Client: The target is the addiction module toxin RelE: MRIYSKSTLIEFWKKNPKSEKQLRAFYSIIKNTEFKNSNEVIALFNTADVVKDGKIIFNICRNDFRLIVKFNYQKHAAFIRFIGTHKEYDKLNIESL

The starting antibody Fv is: VH: QVQLVQSGAEVKKPGSSVKVSCKASGYTFSDYEISWVRQAPGQGLEYLGIIDILFDSTNYNEKFKGRVTITADKSTSTAYMELSSLRSEDTAVYYCARGTNLRTRRSGAMGVWGQGTMVTVSS VL: DVVMTQSPLSLPVTLGQPASISCRSSQSLVYSEGKSLLYWFQQRPGQSPRRLIYEASNRDSGVPDRFSGSGSGTDFTLKISRVEAEDVGVYYCMQSLKGRQTFGQGTKLEIK

Predicted structure:
């Protein structure tokens, strides 16, 4: 899948250095995998949650950070909609992302 | 050789906690998930939760949410399951099992099992 | 939540005869075309569970070829072509879709 964008992840881990190793691993896995649907994503990521509108929530560094990705399976693309702390996540309207 | 070795049997009082360890060897610990399953005497298998060690991310069976905590220590290649507020109904054998490798993307829930840990809760 | 239902729960079998265990899921377990997240486990008396079949039909390494899995979506079957004495134990199906792992009730296989 193409990721839009790696720079969003890089900017985050520069501000949150403990996330760098896990976000690099996440980027590598998504970049090197073609998913056909959300079931294929969660078959690989057993702790991820599917939500409305093609969005999937990933937990990074235990409960410290949330990563929301919107997948376009037809275009082979993954869009980073949100990455932030658990507190920032709790304030979101996920439907608006 | 891939192996999961669990801590020894425990006898606990109601209201206390238990922490079971699961030491992994023979593979790259951080690349795999670990699931926890229990079996009450004469009963079937019951899923407690899973940890994705690469991301340190957990998911729990809702029945146990609030009482179960699953952790991992990468430096010792050891996973832990802690169950709090123990009741007599929590008397069971507790198993760890290795699941999917996220880096190789190999599909494989619970392919390797620990030997089990008997936890007895009695007053 | 996904509910897994096994049938029968008790299966007495004559040595050397075939055995068949059914597993039904309350939801489709298809995650990719032709692939279902359904697993079969064997638990011999006094032992840890052992995975026999992954993704409905794939035998694990070291599992005898008398064991076979079939089915897709919601209906699955484990077959043993010729039951041996070492096959005594409890058999479980399990689903692993959406990060919620759920076991069937178990089927106790005994030699009659």

Consultant: All structures and binding effects discussed here are computed, and only experiments could confirm them.

Client: Numbering sequentially along each chain, with H: and L: marking the antibody's heavy and light chains, what does H:F55→R do?

Consultant: It is predicted to be severely damaging. In CDR-H2, H:F55 nestles among target Q22, A25, F26, I29, F45 and I60, and forms backbone hydrogen bonds with target C61 and R62. With arginine, no reliable binding mode emerges, probably because this largely nonpolar pocket accommodates a charge poorly.

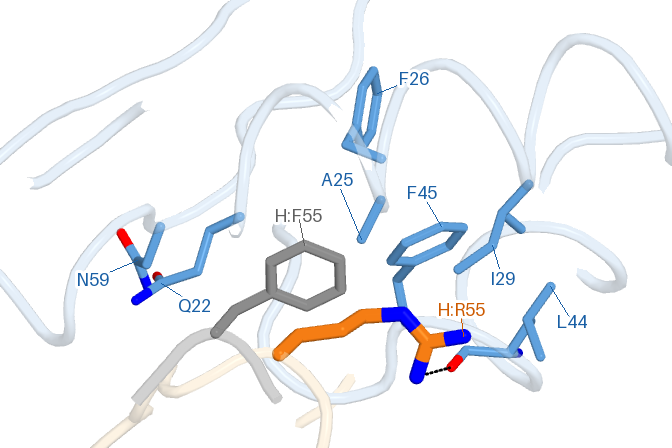
H:F55→R with target F26, I29 and F45, showing the old side chain in gray, the new in orange and target residues in blue. The close-ups each come from a single predicted structure, whose polar contacts are dashed; the description keeps to bonds found in a majority of the models.

Client: What about its neighbor, H:D56→Y?

Consultant: This swap is predicted to be tolerated, with no real change. The salt bridge to target R62 becomes a hydrogen bond, and tyrosine still lies against that arginine, apparently an even trade. The starting design remains our template.

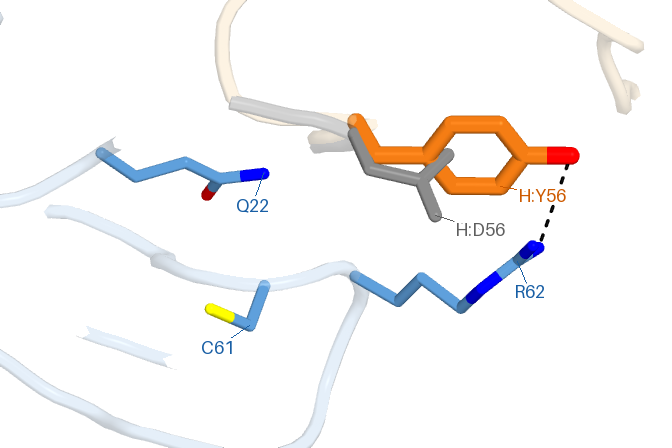
H:D56→Y beside target Q22, C61 and R62.

Client: And L:Y31→R in CDR-L1?

Consultant: Very damaging, according to the prediction. The tyrosine rests against target N39, E40 and A43, whereas the mutant cannot be placed with confidence. Despite the nearby acidic residue, a positive charge seems a poor substitute for the ring's broad surface.

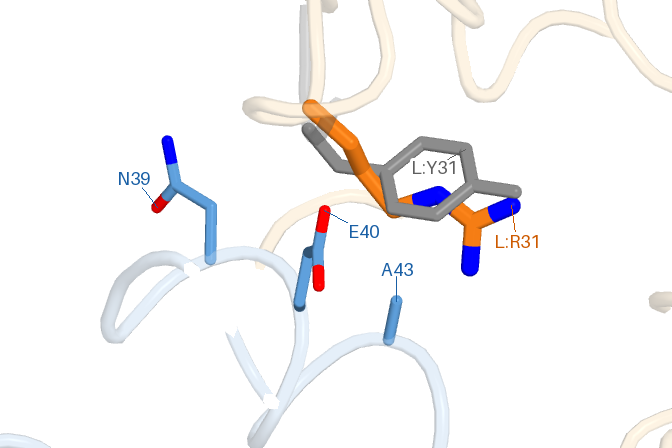
L:Y31→R laid onto the earlier design's pose, with target N39, E40 and A43.

Client: How does the charge reversal H:R103→E fare?

Consultant: It is predicted to be tolerated, without benefit. This CDR-H3 arginine only grazes target A25, and glutamate finds no lasting partner, which suggests a peripheral position. Hydrogen bonds to target N46 appear elsewhere, but the swap is not kept.

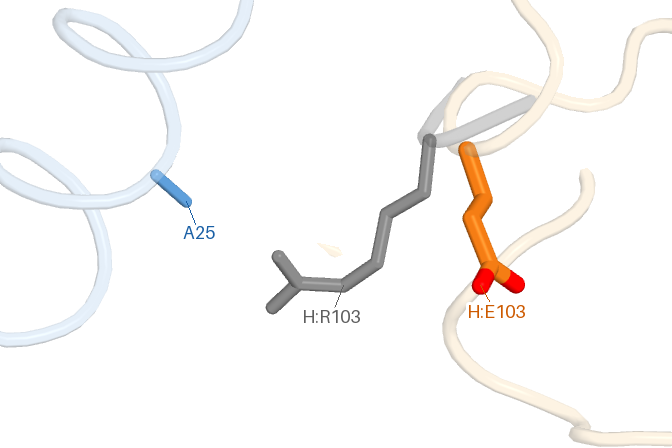
H:R103→E near target A25.

Client: What happens with H:D52→N in CDR-H2?

Consultant: The swap is predicted to be advantageous, and this mutant becomes the template. Aspartate hardly reaches target T47, while asparagine settles against it. A neutral amide may be easier to bury there than a charge. Elsewhere, H:E33 gains a hydrogen bond to the backbone of target N46, and the H:L54 backbone gains one to target Q22, although H:F55 loses contact with target A25 and I29.

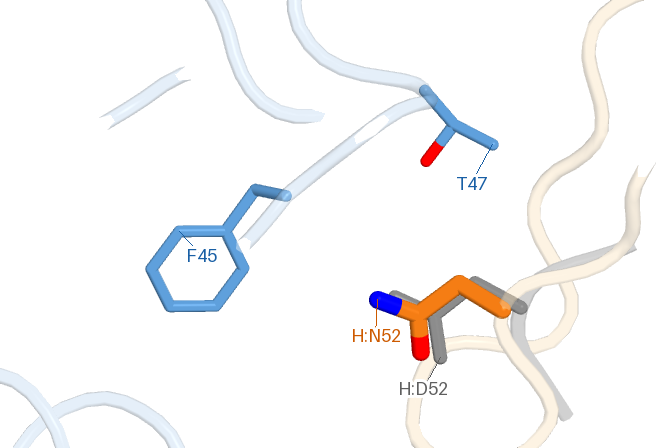
H:D52→N with target F45 and T47.

Client: And L:K98→I in CDR-L3?

Consultant: Predicted binding is about the same, so it is tolerated but not adopted. Lysine leans on target I42, while isoleucine makes no consistent contact. That interaction seems dispensable.

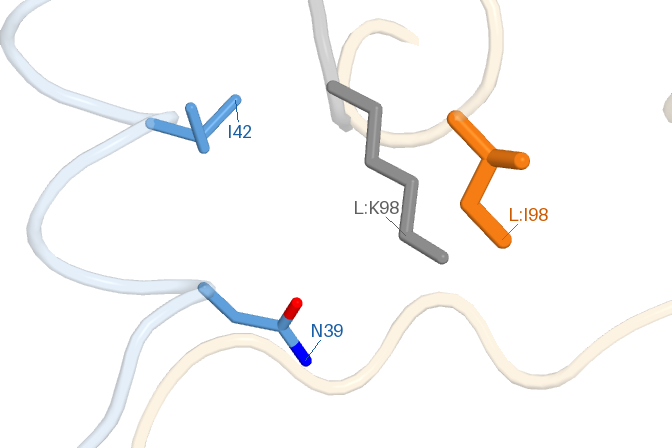
L:K98→I near target N39 and I42.

Client: What does L:S32→G do?

Consultant: It is predicted to be highly damaging. This CDR-L1 serine sits against target E40 and hydrogen-bonds to it, and the mutant has no convincing bound arrangement. Losing the hydroxyl could be responsible, as could glycine's extra flexibility.

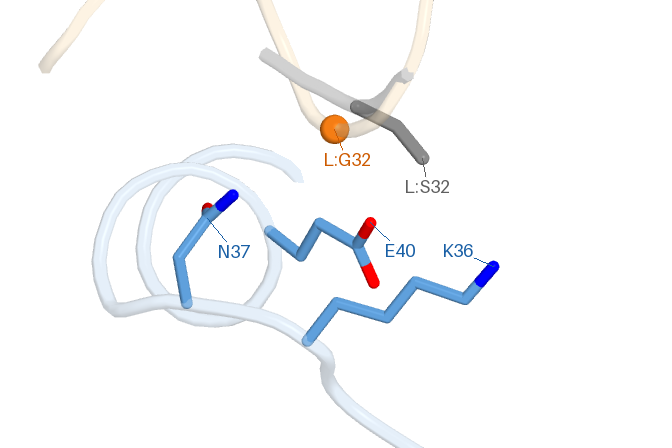
L:S32→G with target K36, N37 and E40.

Client: How about H:R105→N in CDR-H3?

Consultant: This one is predicted to be advantageous and joins the template. Arginine touches target T33 and L44, hydrogen-bonds to the backbone of target E34 and forms a salt bridge with target E40. Asparagine keeps only the L44 contact. Meanwhile, the H:I70 backbone gains a hydrogen bond to target R62, and L:L97 parts from target N39. These contacts do not readily explain the improvement.

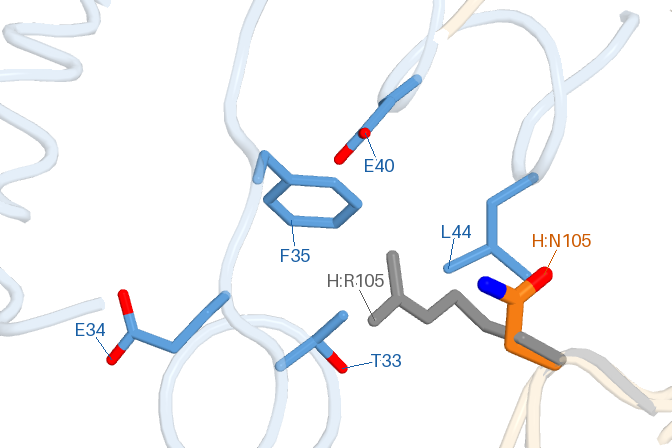
H:R105→N among target T33, E34, E40 and L44.

Client: Back in CDR-H2, what about H:L54→F?

Consultant: Expect a strongly damaging effect. Leucine lies against target A25, with its backbone hydrogen-bonded to target Q22. Phenylalanine spreads across target K21, Q22 and A25, but that bond disappears, as do the H:F55 backbone bond to target C61 and the H:S57 contact with target N59. The bulkier ring may displace the loop.

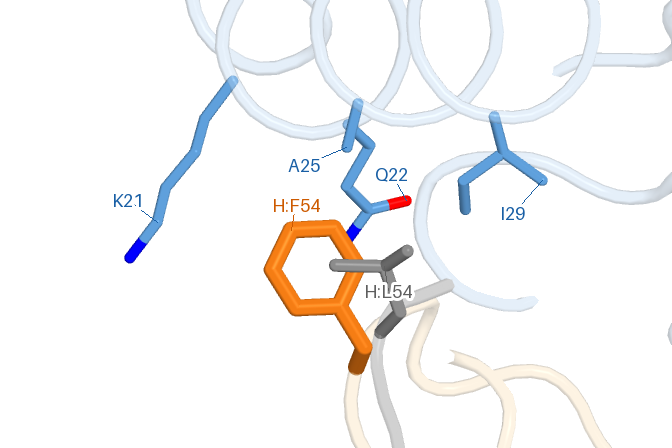
H:L54→F with target K21, Q22 and A25.

Client: And a small polar residue there, H:L54→S?

Consultant: That too is predicted to be severely damaging. Serine only brushes target Q22 and A25, and the bond to Q22 is lost. Backbone pairing with target R62 shifts from H:F55 to H:D56, suggesting that leucine helps hold the loop in register.

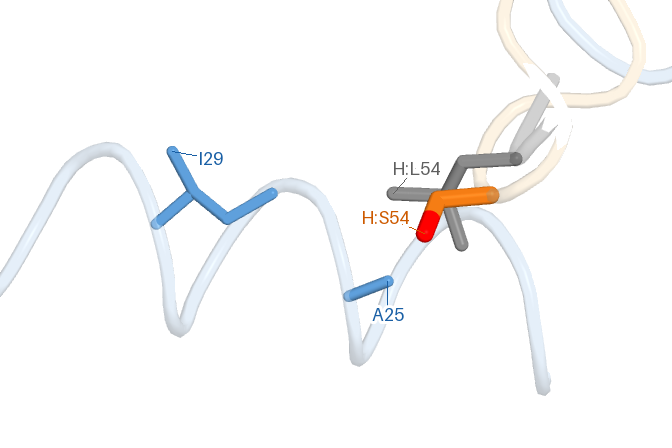
H:L54→S near target A25 and I29.

Client: What does H:F55→W give?

Consultant: A heavily damaging result is predicted. Phenylalanine fits against target Q22, F26, F45 and I60 in the template, but tryptophan yields no trustworthy complex. Taken with the arginine mutant, this suggests a pocket selective for size and shape as well as nonpolar character.

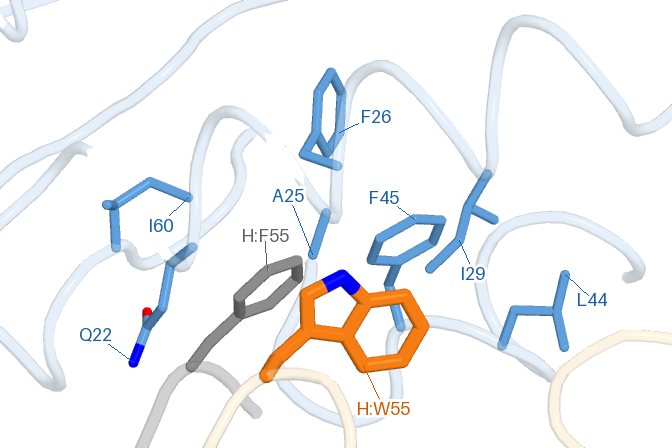
H:F55→W among target Q22, F26, F45 and I60.

Client: And H:S57→G, in the same loop?

Consultant: It is predicted to be very damaging. Serine hydrogen-bonds to target T47 and rests on target N59, while glycine scarcely meets T47. The salt bridge from H:D56 to target R62 and the contact between H:L102 and target L44 also go, so the serine may steady more than its own site.

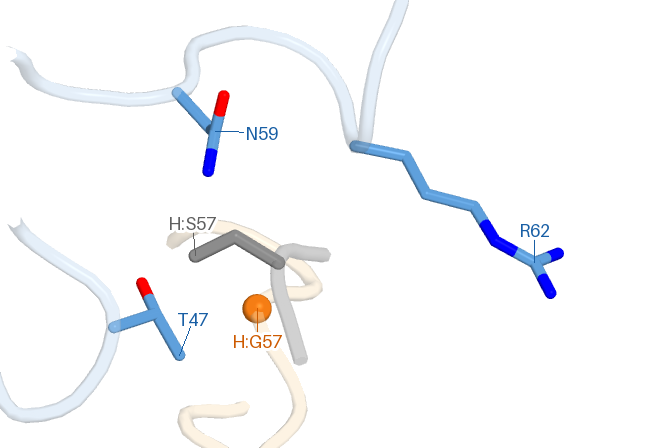
H:S57→G with target T47, N59 and R62.

Client: How does H:D56→E compare?

Consultant: It comes out as advantageous in the prediction and enters the template. Glutamate keeps the contact and salt bridge with target R62, while the H:I70 backbone bond to that arginine is lost. Since tyrosine was merely tolerated, longer reach combined with negative charge may give a more comfortable pairing, though the contacts alone do not show why.

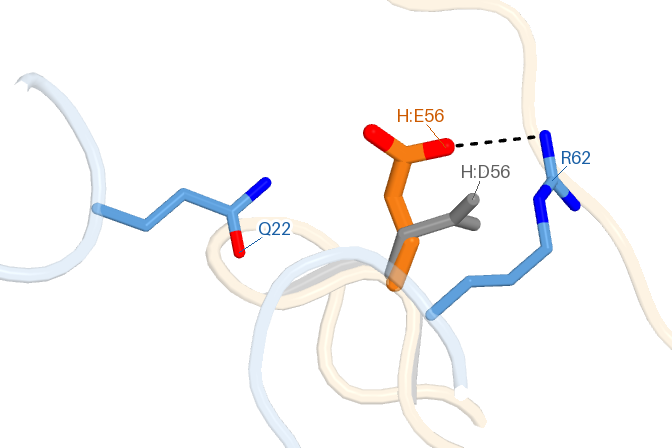
H:D56→E beside target Q22 and R62.

Client: What about H:L54→A?

Consultant: The swap is predicted to be damaging. Alanine gives up the packing against target A25 and the backbone bond to target Q22, which it now only skims. A new hydrogen bond from H:R103 to target S28 apparently cannot compensate. A methyl group is probably too small here.

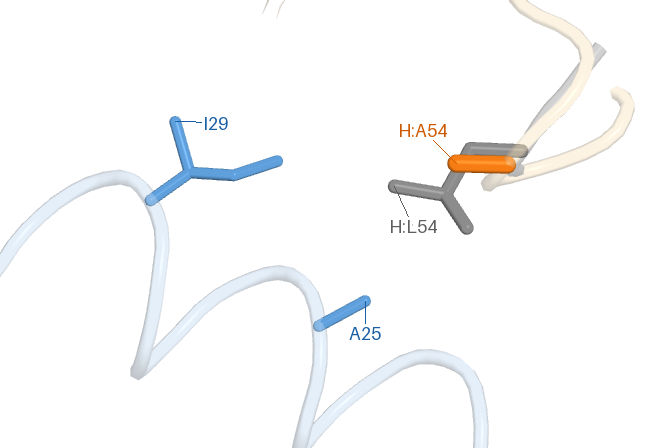
H:L54→A near target A25 and I29.

Client: And H:S57→K?

Consultant: Severely damaging, by prediction. Lysine lies against target T47 and N59 but lacks serine's hydrogen bond to T47. H:N52 also loses its contact with target T47, and H:F55 its backbone bond to target C61. As with glycine, the likely problem is losing a compact hydrogen-bonding group, here perhaps worsened by crowding.

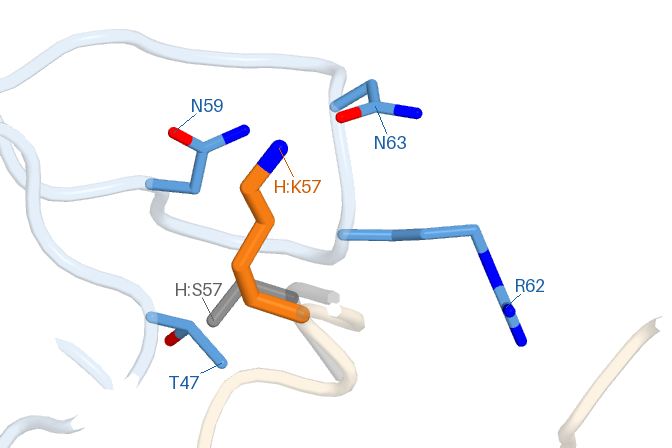
H:S57→K with target T47, N59, R62 and N63.

Client: Which design is best overall?

Consultant: The template carrying H:D52→N/H:D56→E/H:R105→N, which is predicted to bind far better than the start. Its sequence is: VH: QVQLVQSGAEVKKPGSSVKVSCKASGYTFSDYEISWVRQAPGQGLEYLGIINILFESTNYNEKFKGRVTITADKSTSTAYMELSSLRSEDTAVYYCARGTNLRTNRSGAMGVWGQGTMVTVSS VL: DVVMTQSPLSLPVTLGQPASISCRSSQSLVYSEGKSLLYWFQQRPGQSPRRLIYEASNRDSGVPDRFSGSGSGTDFTLKISRVEAEDVGVYYCMQSLKGRQTFGQGTKLEIK

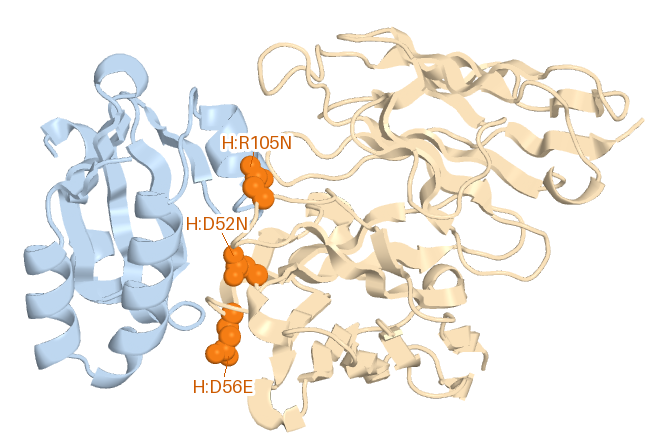
The whole final complex, with the target in pale blue, the binder in pale orange and side chains that differ from the start as orange spheres.

Client: So what does this target want from a binder?

Consultant: The predictions favor an interface centered on CDR-H2. H:F55 fills the nonpolar pocket around target F26, F45 and I60 while pairing its backbone with target C61 and R62. Around it, they favor a medium-sized aliphatic side chain at H:L54, a neutral amide at H:N52 and a small hydroxyl at H:S57, the latter two facing target T47. The longer acid H:E56 suits target R62.

In CDR-L1, they favor keeping aromatic L:Y31 and hydrogen-bonding L:S32 against the target helix bearing E40. In CDR-H3, H:N105 is preferred to arginine, although it has no steady target contact in the final design. H:R103 and L:K98 each tolerate the one swap tried.

Avoid arginine at H:F55 or L:Y31, extra bulk at H:L54, H:F55 or H:S57, and trimming H:L54, H:S57 or L:S32. The predicted gains come from polar substitutions that leave these anchors in place.